The target is a MepB family protein from Flavobacterium.

Target sequence: MPTEKTVIDLLPKQLKVIKEAFYDSNKLKITQLTINAESKEYEACAFLLNNKKVVYRQAKITPTKSGQFVTIWKRNSAGITAPFDEEDDFDYFVITVINNEKIGQFIFPKTVLNAKGIISHNSKTGKRGMRVYAPSDAIFSKQAIQTQKWQADFFYVLTEENSAVMKSFRELF

Starting minibinder sequence: HLTLEERKNEIRSILYEQHEKNFMKYLAEKAKELKAAGKSEAEIEEELDDEEEEFSVMLDAIDKYVASL

Here is the predicted structure of the unmutated complex.
Amino acid sequence: MPTEKTVIDLLPKQLKVIKEAFYDSNKLKITQLTINAESKEYEACAFLLNNKKVVYRQAKITPTKSGQFVTIWKRNSAGITAPFDEEDDFDYFVITVINNEKIGQFIFPKTVLNAKGIISHNSKTGKRGMRVYAPSDAIFSKQAIQTQKWQADFFYVLTEENSAVMKSFRELF
Amino acid sequence: HLTLEERKNEIRSILYEQHEKNFMKYLAEKAKELKAAGKSEAEIEEELDDEEEEFSVMLDAIDKYVASL
């Protein structure tokens, strides 16, 4: 059985930093880590964070637009690349955004992902890529404003270590 | 030797990754052209939003192509 030290050595680079800086001091433990074969540029993996099943990504800044882009495909049981599905066994997407040394995470419950059409449900195909907008991102289009607005409810700034924010963050897991 | 389905899956994965690379490069070049043409931040963002919606359309086309092999 892998030790906790062995799990730490397998973590994607930035996720390891987040664990050491924010998760450990908040009693958030990563277990049952699975590294994705694909989307490694987005640190794609899955794990338990305490008792919650997490699909994990880190979004990328693109020089062309506000916000950040992330791929959200998986290989399904047949080995085919596909969007995630409402029947998949997970509780949250956790999407890290890093900008100018500020670190935040979107914690999207599966129910929200369903409601927004991000994962497949009722024969409607989900998305294989999405854009995330931190509340502080400057954006201008109607579509981006509407997206930023609903995403803001699920965003947690970690680097400020605000006690009320961190309490709410810990209580999700 | 890989089975036919395993070969199809490898092809799909390669095409998905190549599409992402090409798409990001295309968006970066498009944004540079629009900025050089004097477009506002809002105009650039709206045009790139339209282009980003095409990302999934190409993935669907790749899926259809691979299914036909």
């Amino acid at each position: 059985m892998p030790t906790e030290k062995t799990v730490i050595d397998l973590l994607p680079k930035q996720l390891k930093v987040i664990k050491e800086a924010f998760y450990d001091s908040n009693k958030l433990k990563i277990t049952q880590l699975t590294i994705n074969a694909e989307s490694k540029e987005y640190e794609a993996c899955a794990f338990l964070l305490n008792n919650k099943k997490v699909v994990y990504r880190q979004a990328k800044i693109t020089p062309t637009k506000s916000g950040q882009f992330v791929t959200i495909w998986k290989r399904n049981s047949a080995g085919i690349t596909a969007p995630f599905d409402e029947e998949d066994d997970f509780d949250y997407f956790v999407i890290t955004v890093i900008n100018n040394e500020k670190i935040g995470q979107f914690i999207f419950p599966k129910t929200v992902l369903n409601a927004k059409g991000i994962i497949s449900h009722n024969s409607k195909t989900g998305k294989r890529g999405m854009r995330v907008y931190a509340p502080s991102d400057a954006i201008f289009s109607k579509q981006a404003i509407q997206t930023q607005k609903w995403q803001a409810d699920f965003f947690y700034v970690l680097t400020e270590e605000n006690s009320a924010v961190m309490k709410s963050f810990r209580e999700l897991f | 030797h890989l089975t036919l389905e395993e070969r199809k899956n490898e092809i799909r994965s390669i095409l998905y990754e190549q599409h992402e690379k090409n798409f990001m490069k295309y968006l970066a070049e498009k944004a540079k052209e629009l900025k050089a043409a004097g477009k506002s931040e809002a105009e650039i963002e709206e045009e790139l939003d339209d282009e980003e919606e095409e990302f999934s359309v190409m993935l669907d086309a790749i899926d259809k192509y691979v299914a036909s092999l």

Nothing here was tested at the bench, so every structure and every change in binding is a computed prediction.

The first round introduces L59Q, and this form of the binder is predicted to grip the target less tightly than the starting design, which remains the baseline. Leu59, on the binder's second helix, rests against the target's Trp73 and Arg128. The variant has no reliably modelled arrangement, but a polar amide plausibly suits an indole ring and an arginine's hydrocarbon stem less well than leucine does.

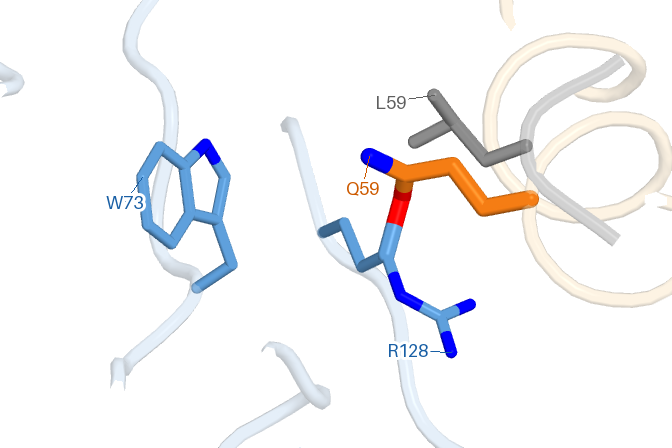
L59Q beside target Trp73 and Arg128, with the old side chain gray, the new one orange and the target's residues blue. In every panel, a dashed line is a polar contact in that particular model; a bond that most other predictions lack is treated as absent in the text.

Against the baseline, the E52K variant loses heavily on predicted affinity. Glu52, also on the second helix, forms salt bridges with the target's Lys65 and Arg131. Where the variant would sit is uncertain, but reversing the charge probably turns attraction to this basic patch into repulsion.

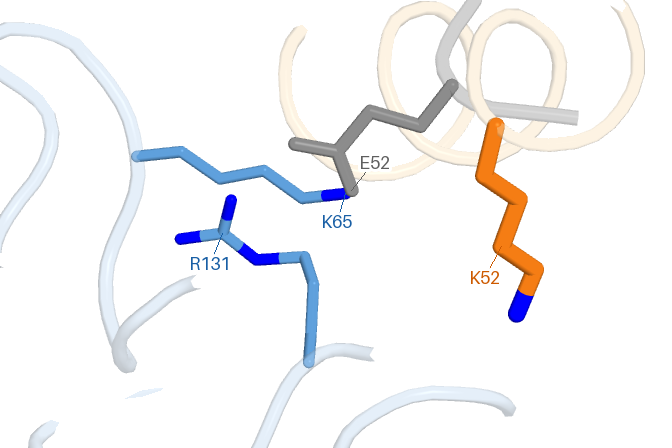
E52K with target Lys65 and Arg131.

With L59D, predicted binding weakens, and again no dependable complex emerges. Aspartate could in principle pair with the target's Arg128, but it is short, costly to strip of water and a poor cover for Trp73. Together with the glutamine result, this suggests that binder position 59 needs nonpolar bulk.

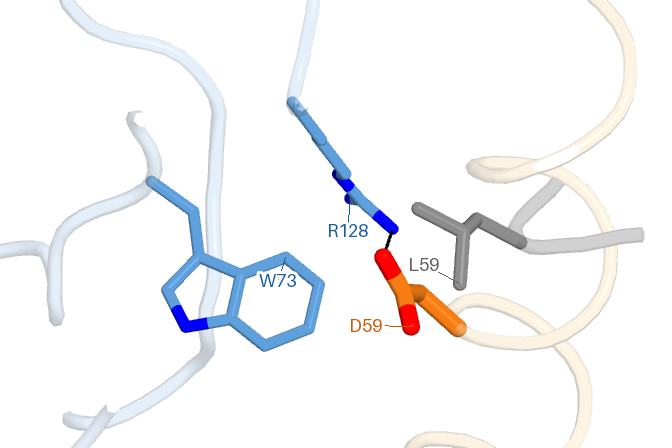
L59D with target Trp73 and Arg128.

The Y16W/A28V/E52R variant is compared with the baseline next, and its computed binding is judged far worse. On the binder's first helix, Tyr16 lies against the target's Trp73 and Thr81 and hydrogen-bonds to Arg128, while Ala28 only grazes Thr64. The new contacts cannot be read with confidence. Arginine at 52 repeats the earlier charge reversal and is a likely contributor, although the three swaps cannot be separated here.

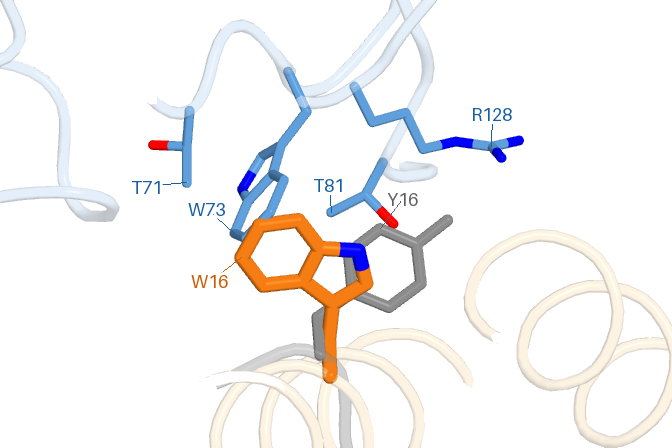
Y16W, with the variant laid onto the earlier design's pose, near target Thr71, Trp73, Thr81 and Arg128.

The form carrying Y16W alone is expected to hold the target less tightly, so this swap is unfavorable even without its former companions. Tryptophan lacks the hydroxyl that tyrosine can offer the target's Arg128, and its larger ring may fit poorly beside Trp73 and Thr81. Both explanations are tentative, since the variant's placement is unresolved.

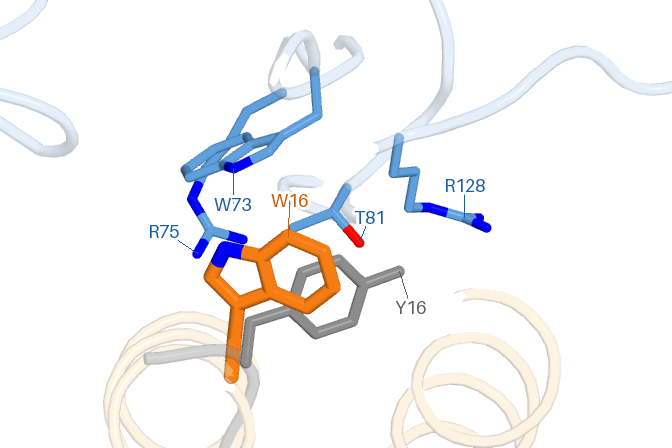
Y16W with target Trp73, Arg75, Thr81 and Arg128.

Against the baseline, the E20D variant wins on predicted affinity by a wide margin. Glu20, on the first helix, packs against and hydrogen-bonds to the target's Tyr42, close to the like-charged Glu41. Aspartate keeps all of this and adds a salt bridge to the target's Lys60, suggesting that a side chain one carbon shorter places the charge better. Contacts also shift elsewhere, with binder Asn9 gaining a hydrogen bond to target Arg75 and binder Asp49 losing one to Ser141, so the new bridge may be only part of the explanation. E20D is carried forward in the new baseline.

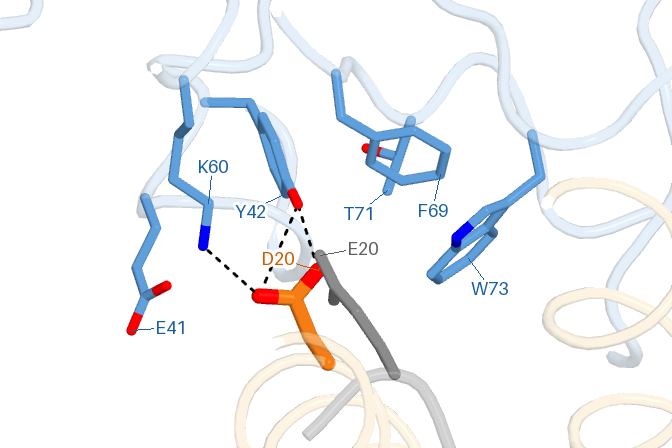
E20D among target Glu41, Tyr42, Lys60, Phe69, Thr71 and Trp73.

With E51S, predicted binding holds steady. In the current baseline it is Glu51 of the second helix that pairs with the target's Lys65 and Arg131, while also touching Phe69. Serine makes no lasting contact, yet little seems to be lost. Exposed salt bridges often contribute little net energy, and new packing elsewhere, such as binder Leu27 on target Thr62, may compensate. The swap is not retained.

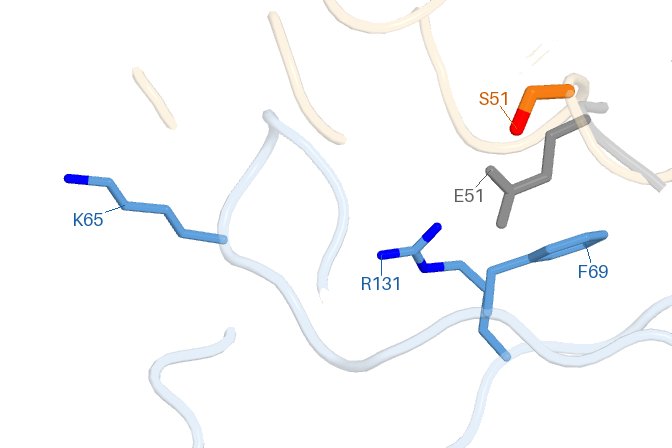
E51S with target Lys65, Phe69 and Arg131.

When H19N/D20E/M24P is set against the baseline, its computed binding is judged far worse. Binder position 19 has no stable contact as either histidine or asparagine. Glutamate at 20 gives up the bridge to the target's Lys60 and instead hydrogen-bonds to Ser39, Thr71 and Trp73. Met24, which lay on the target's Lys60 and Phe69, becomes a proline that only brushes the surface. These losses could matter, but no single swap can be blamed.

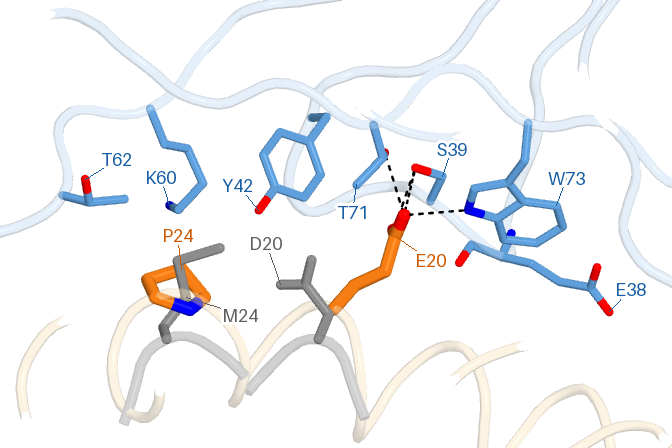
D20E and M24P with target Glu38, Ser39, Tyr42, Lys60, Thr62, Thr71 and Trp73.

The F23I form is predicted to grip the target less tightly. Phe23, on the first helix, packs against the target's Phe69, whereas isoleucine makes no persistent contact. The shorter, branched side chain presumably cannot replace the meeting of aromatic rings, and extra packing by binder Leu48 and Phe55 does not make up the difference.

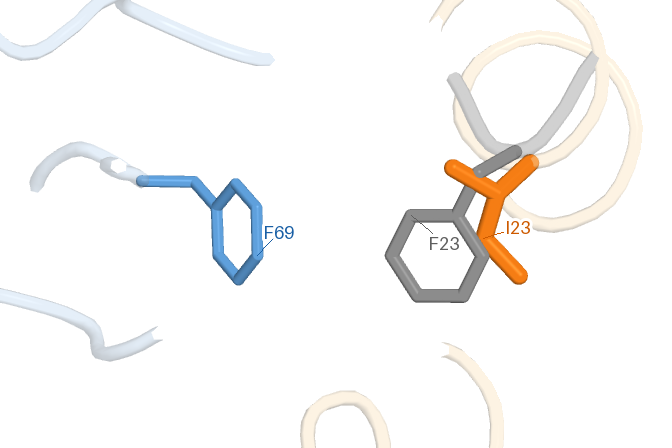
F23I beside target Phe69.

Against the baseline, the E45P/D49K/E51T variant loses heavily on predicted affinity. All three swaps remove acids from the second helix. Glu45 hydrogen-bonds to the target's Ser66 and Ser141 and to the backbone of Phe140 and Ser141, while Asp49 and Glu51 both pair with Lys65. No trustworthy complex is obtained. Proline would erase the side-chain hydrogen bonds and could distort the helix, and lysine at 49 would face a like charge, but their individual costs are unknown.

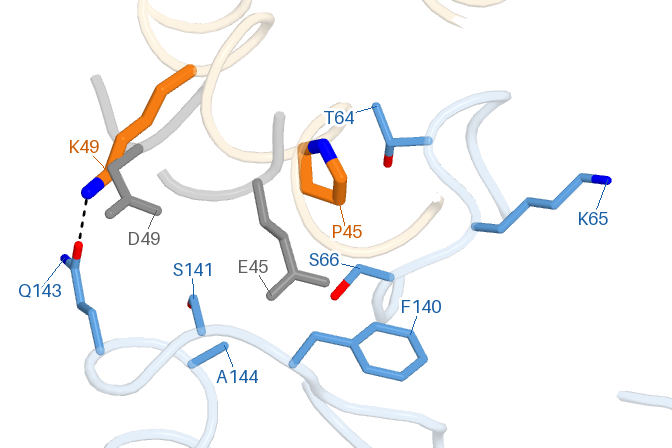
E45P and D49K with target Thr64, Lys65, Ser66, Phe140, Ser141, Gln143 and Ala144.

With D49G/E51K/F55L, predicted binding weakens. Glycine at 49 loses the bridge to the target's Lys65, and lysine at 51 finds no steady partner. Phe55 of the second helix had covered the target's Phe69 and Thr71, but leucine leans on Arg128 instead. Across the binder, Asp20 also loses its bridge to Lys60. The decline may reflect lost charge pairing, lost aromatic packing or both.

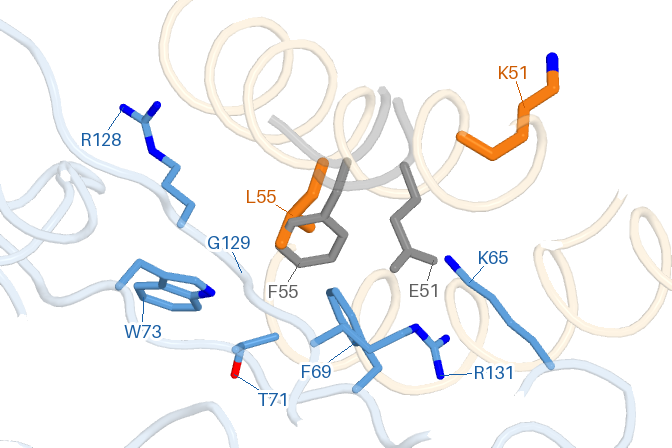
F55L and E51K with target Lys65, Phe69, Thr71, Trp73, Arg128, Gly129 and Arg131.

The D20E/M24P/E52D variant is weighed against the baseline, and its computed binding is judged equivalent, so it is not adopted. Glu20 again trades the target's Lys60 for Ser39, Thr71 and Trp73, but Pro24 now sits against Lys60 and Thr62. Asp52 preserves the negative charge, keeps glutamate's contacts with target Lys127 and the Arg128 backbone, and hydrogen-bonds to the Gly129 backbone. The D20E/M24P pair is therefore not always harmful. Either H19N hurt in the earlier round or E52D compensates here, or both, and the contacts do not settle which.

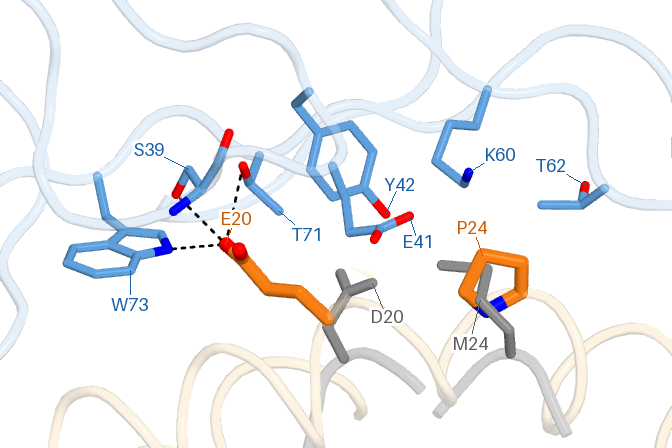
D20E and M24P with target Ser39, Glu41, Tyr42, Lys60, Thr62, Thr71 and Trp73.

The M24P/A28G/A42K form is predicted to grip the target more tightly. Pro24 keeps methionine's contact with the target's Lys60 but leaves Phe69, and Gly28 skims Pro63 and Thr64 much as alanine did. On the second helix, the longer Lys42 extends alanine's packing on target Phe140 to Ser141. Binder Glu17 gains hydrogen bonds to the backbone of target Ser39 and Lys40, and neither it nor Asp20 remains close to the like-charged Glu41. Proline and glycine usually destabilize helices, so they may let the first helix settle differently, although no swap can be credited alone. All three join E20D in the baseline.

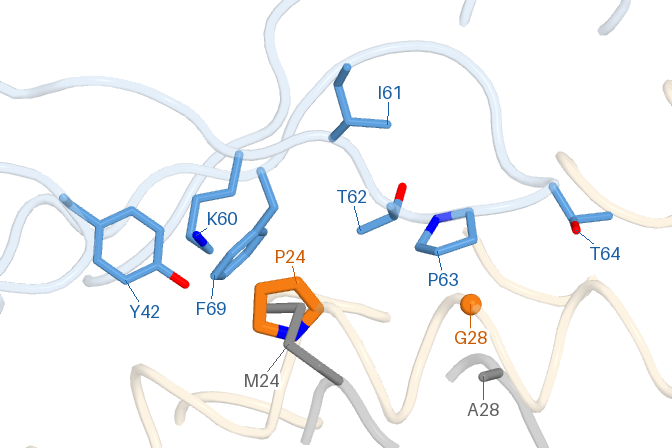
M24P and A28G with target Tyr42, Lys60, Ile61, Thr62, Pro63, Thr64 and Phe69.

Against this baseline, the E52D/L59M/D63N variant ties on predicted affinity and is set aside. Asp52 forms a salt bridge with the target's Lys127 in place of a hydrogen bond to the Arg128 backbone. Met59 lies on the target's Trp73 and Thr81, where leucine lay on Thr81 and Arg128. Asn63 stays against Ile80 and adds a hydrogen bond to Thr81. The tie is consistent with keeping an acid at 52 and a hydrophobic residue at 59, though offsetting effects are possible.

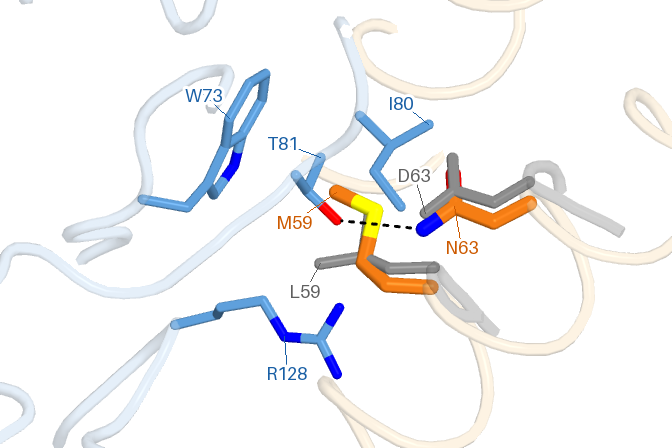
L59M and D63N with target Trp73, Ile80, Thr81 and Arg128.

With F23Y, predicted binding holds steady, and the baseline is unchanged. Tyrosine packs on the target's Phe69 as phenylalanine does, and its hydroxyl finds no evident partner. Set beside the isoleucine result, this suggests that the aromatic ring is what matters at binder position 23.

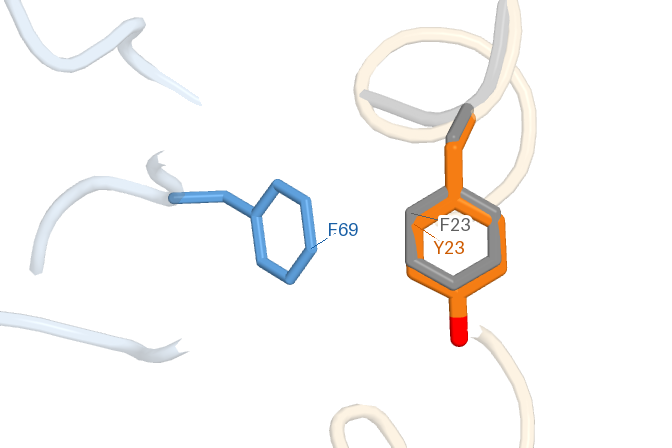
F23Y beside target Phe69.

The best design overall carries E20D/M24P/A28G/A42K. It has a confidently modelled interface and is predicted to bind far better than the starting design.

Final sequence: HLTLEERKNEIRSILYEQHDKNFPKYLGEKAKELKAAGKSEKEIEEELDDEEEEFSVMLDAIDKYVASL

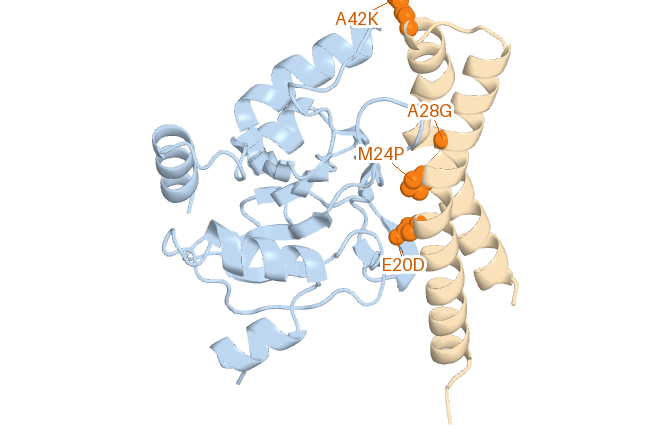
The whole final complex, with the target pale blue, the binder pale orange and the side chains that differ from the start shown as orange spheres.

The predictions favor a binder that covers the target's Phe69, Trp73 and Thr81 with aromatic and hydrophobic side chains: tyrosine at 16, phenylalanine or tyrosine at 23 and leucine, or possibly methionine, at 59. Phe55 belongs to the same cluster, although it is never changed alone. Aspartate at 20 gives the clearest single gain. In the final model it hydrogen-bonds to the target's Ser39 and Trp73 and no longer pairs with Lys60, so its value may lie in fitting this polar site more than in any one bond.

Along the second helix, the predictions favor an acid at 52, amid the target's basic residues, whereas the acid at 51 appears dispensable. On less direct evidence, they also favor keeping Glu45 against the target loop around Phe140 and Ser141, and Asp49 beside it. Pro24, Gly28 and Lys42 are supported only as a set. The changes to avoid are a positive charge at 52, glutamine or aspartate at 59, tryptophan at 16 and loss of the aromatic ring at 23.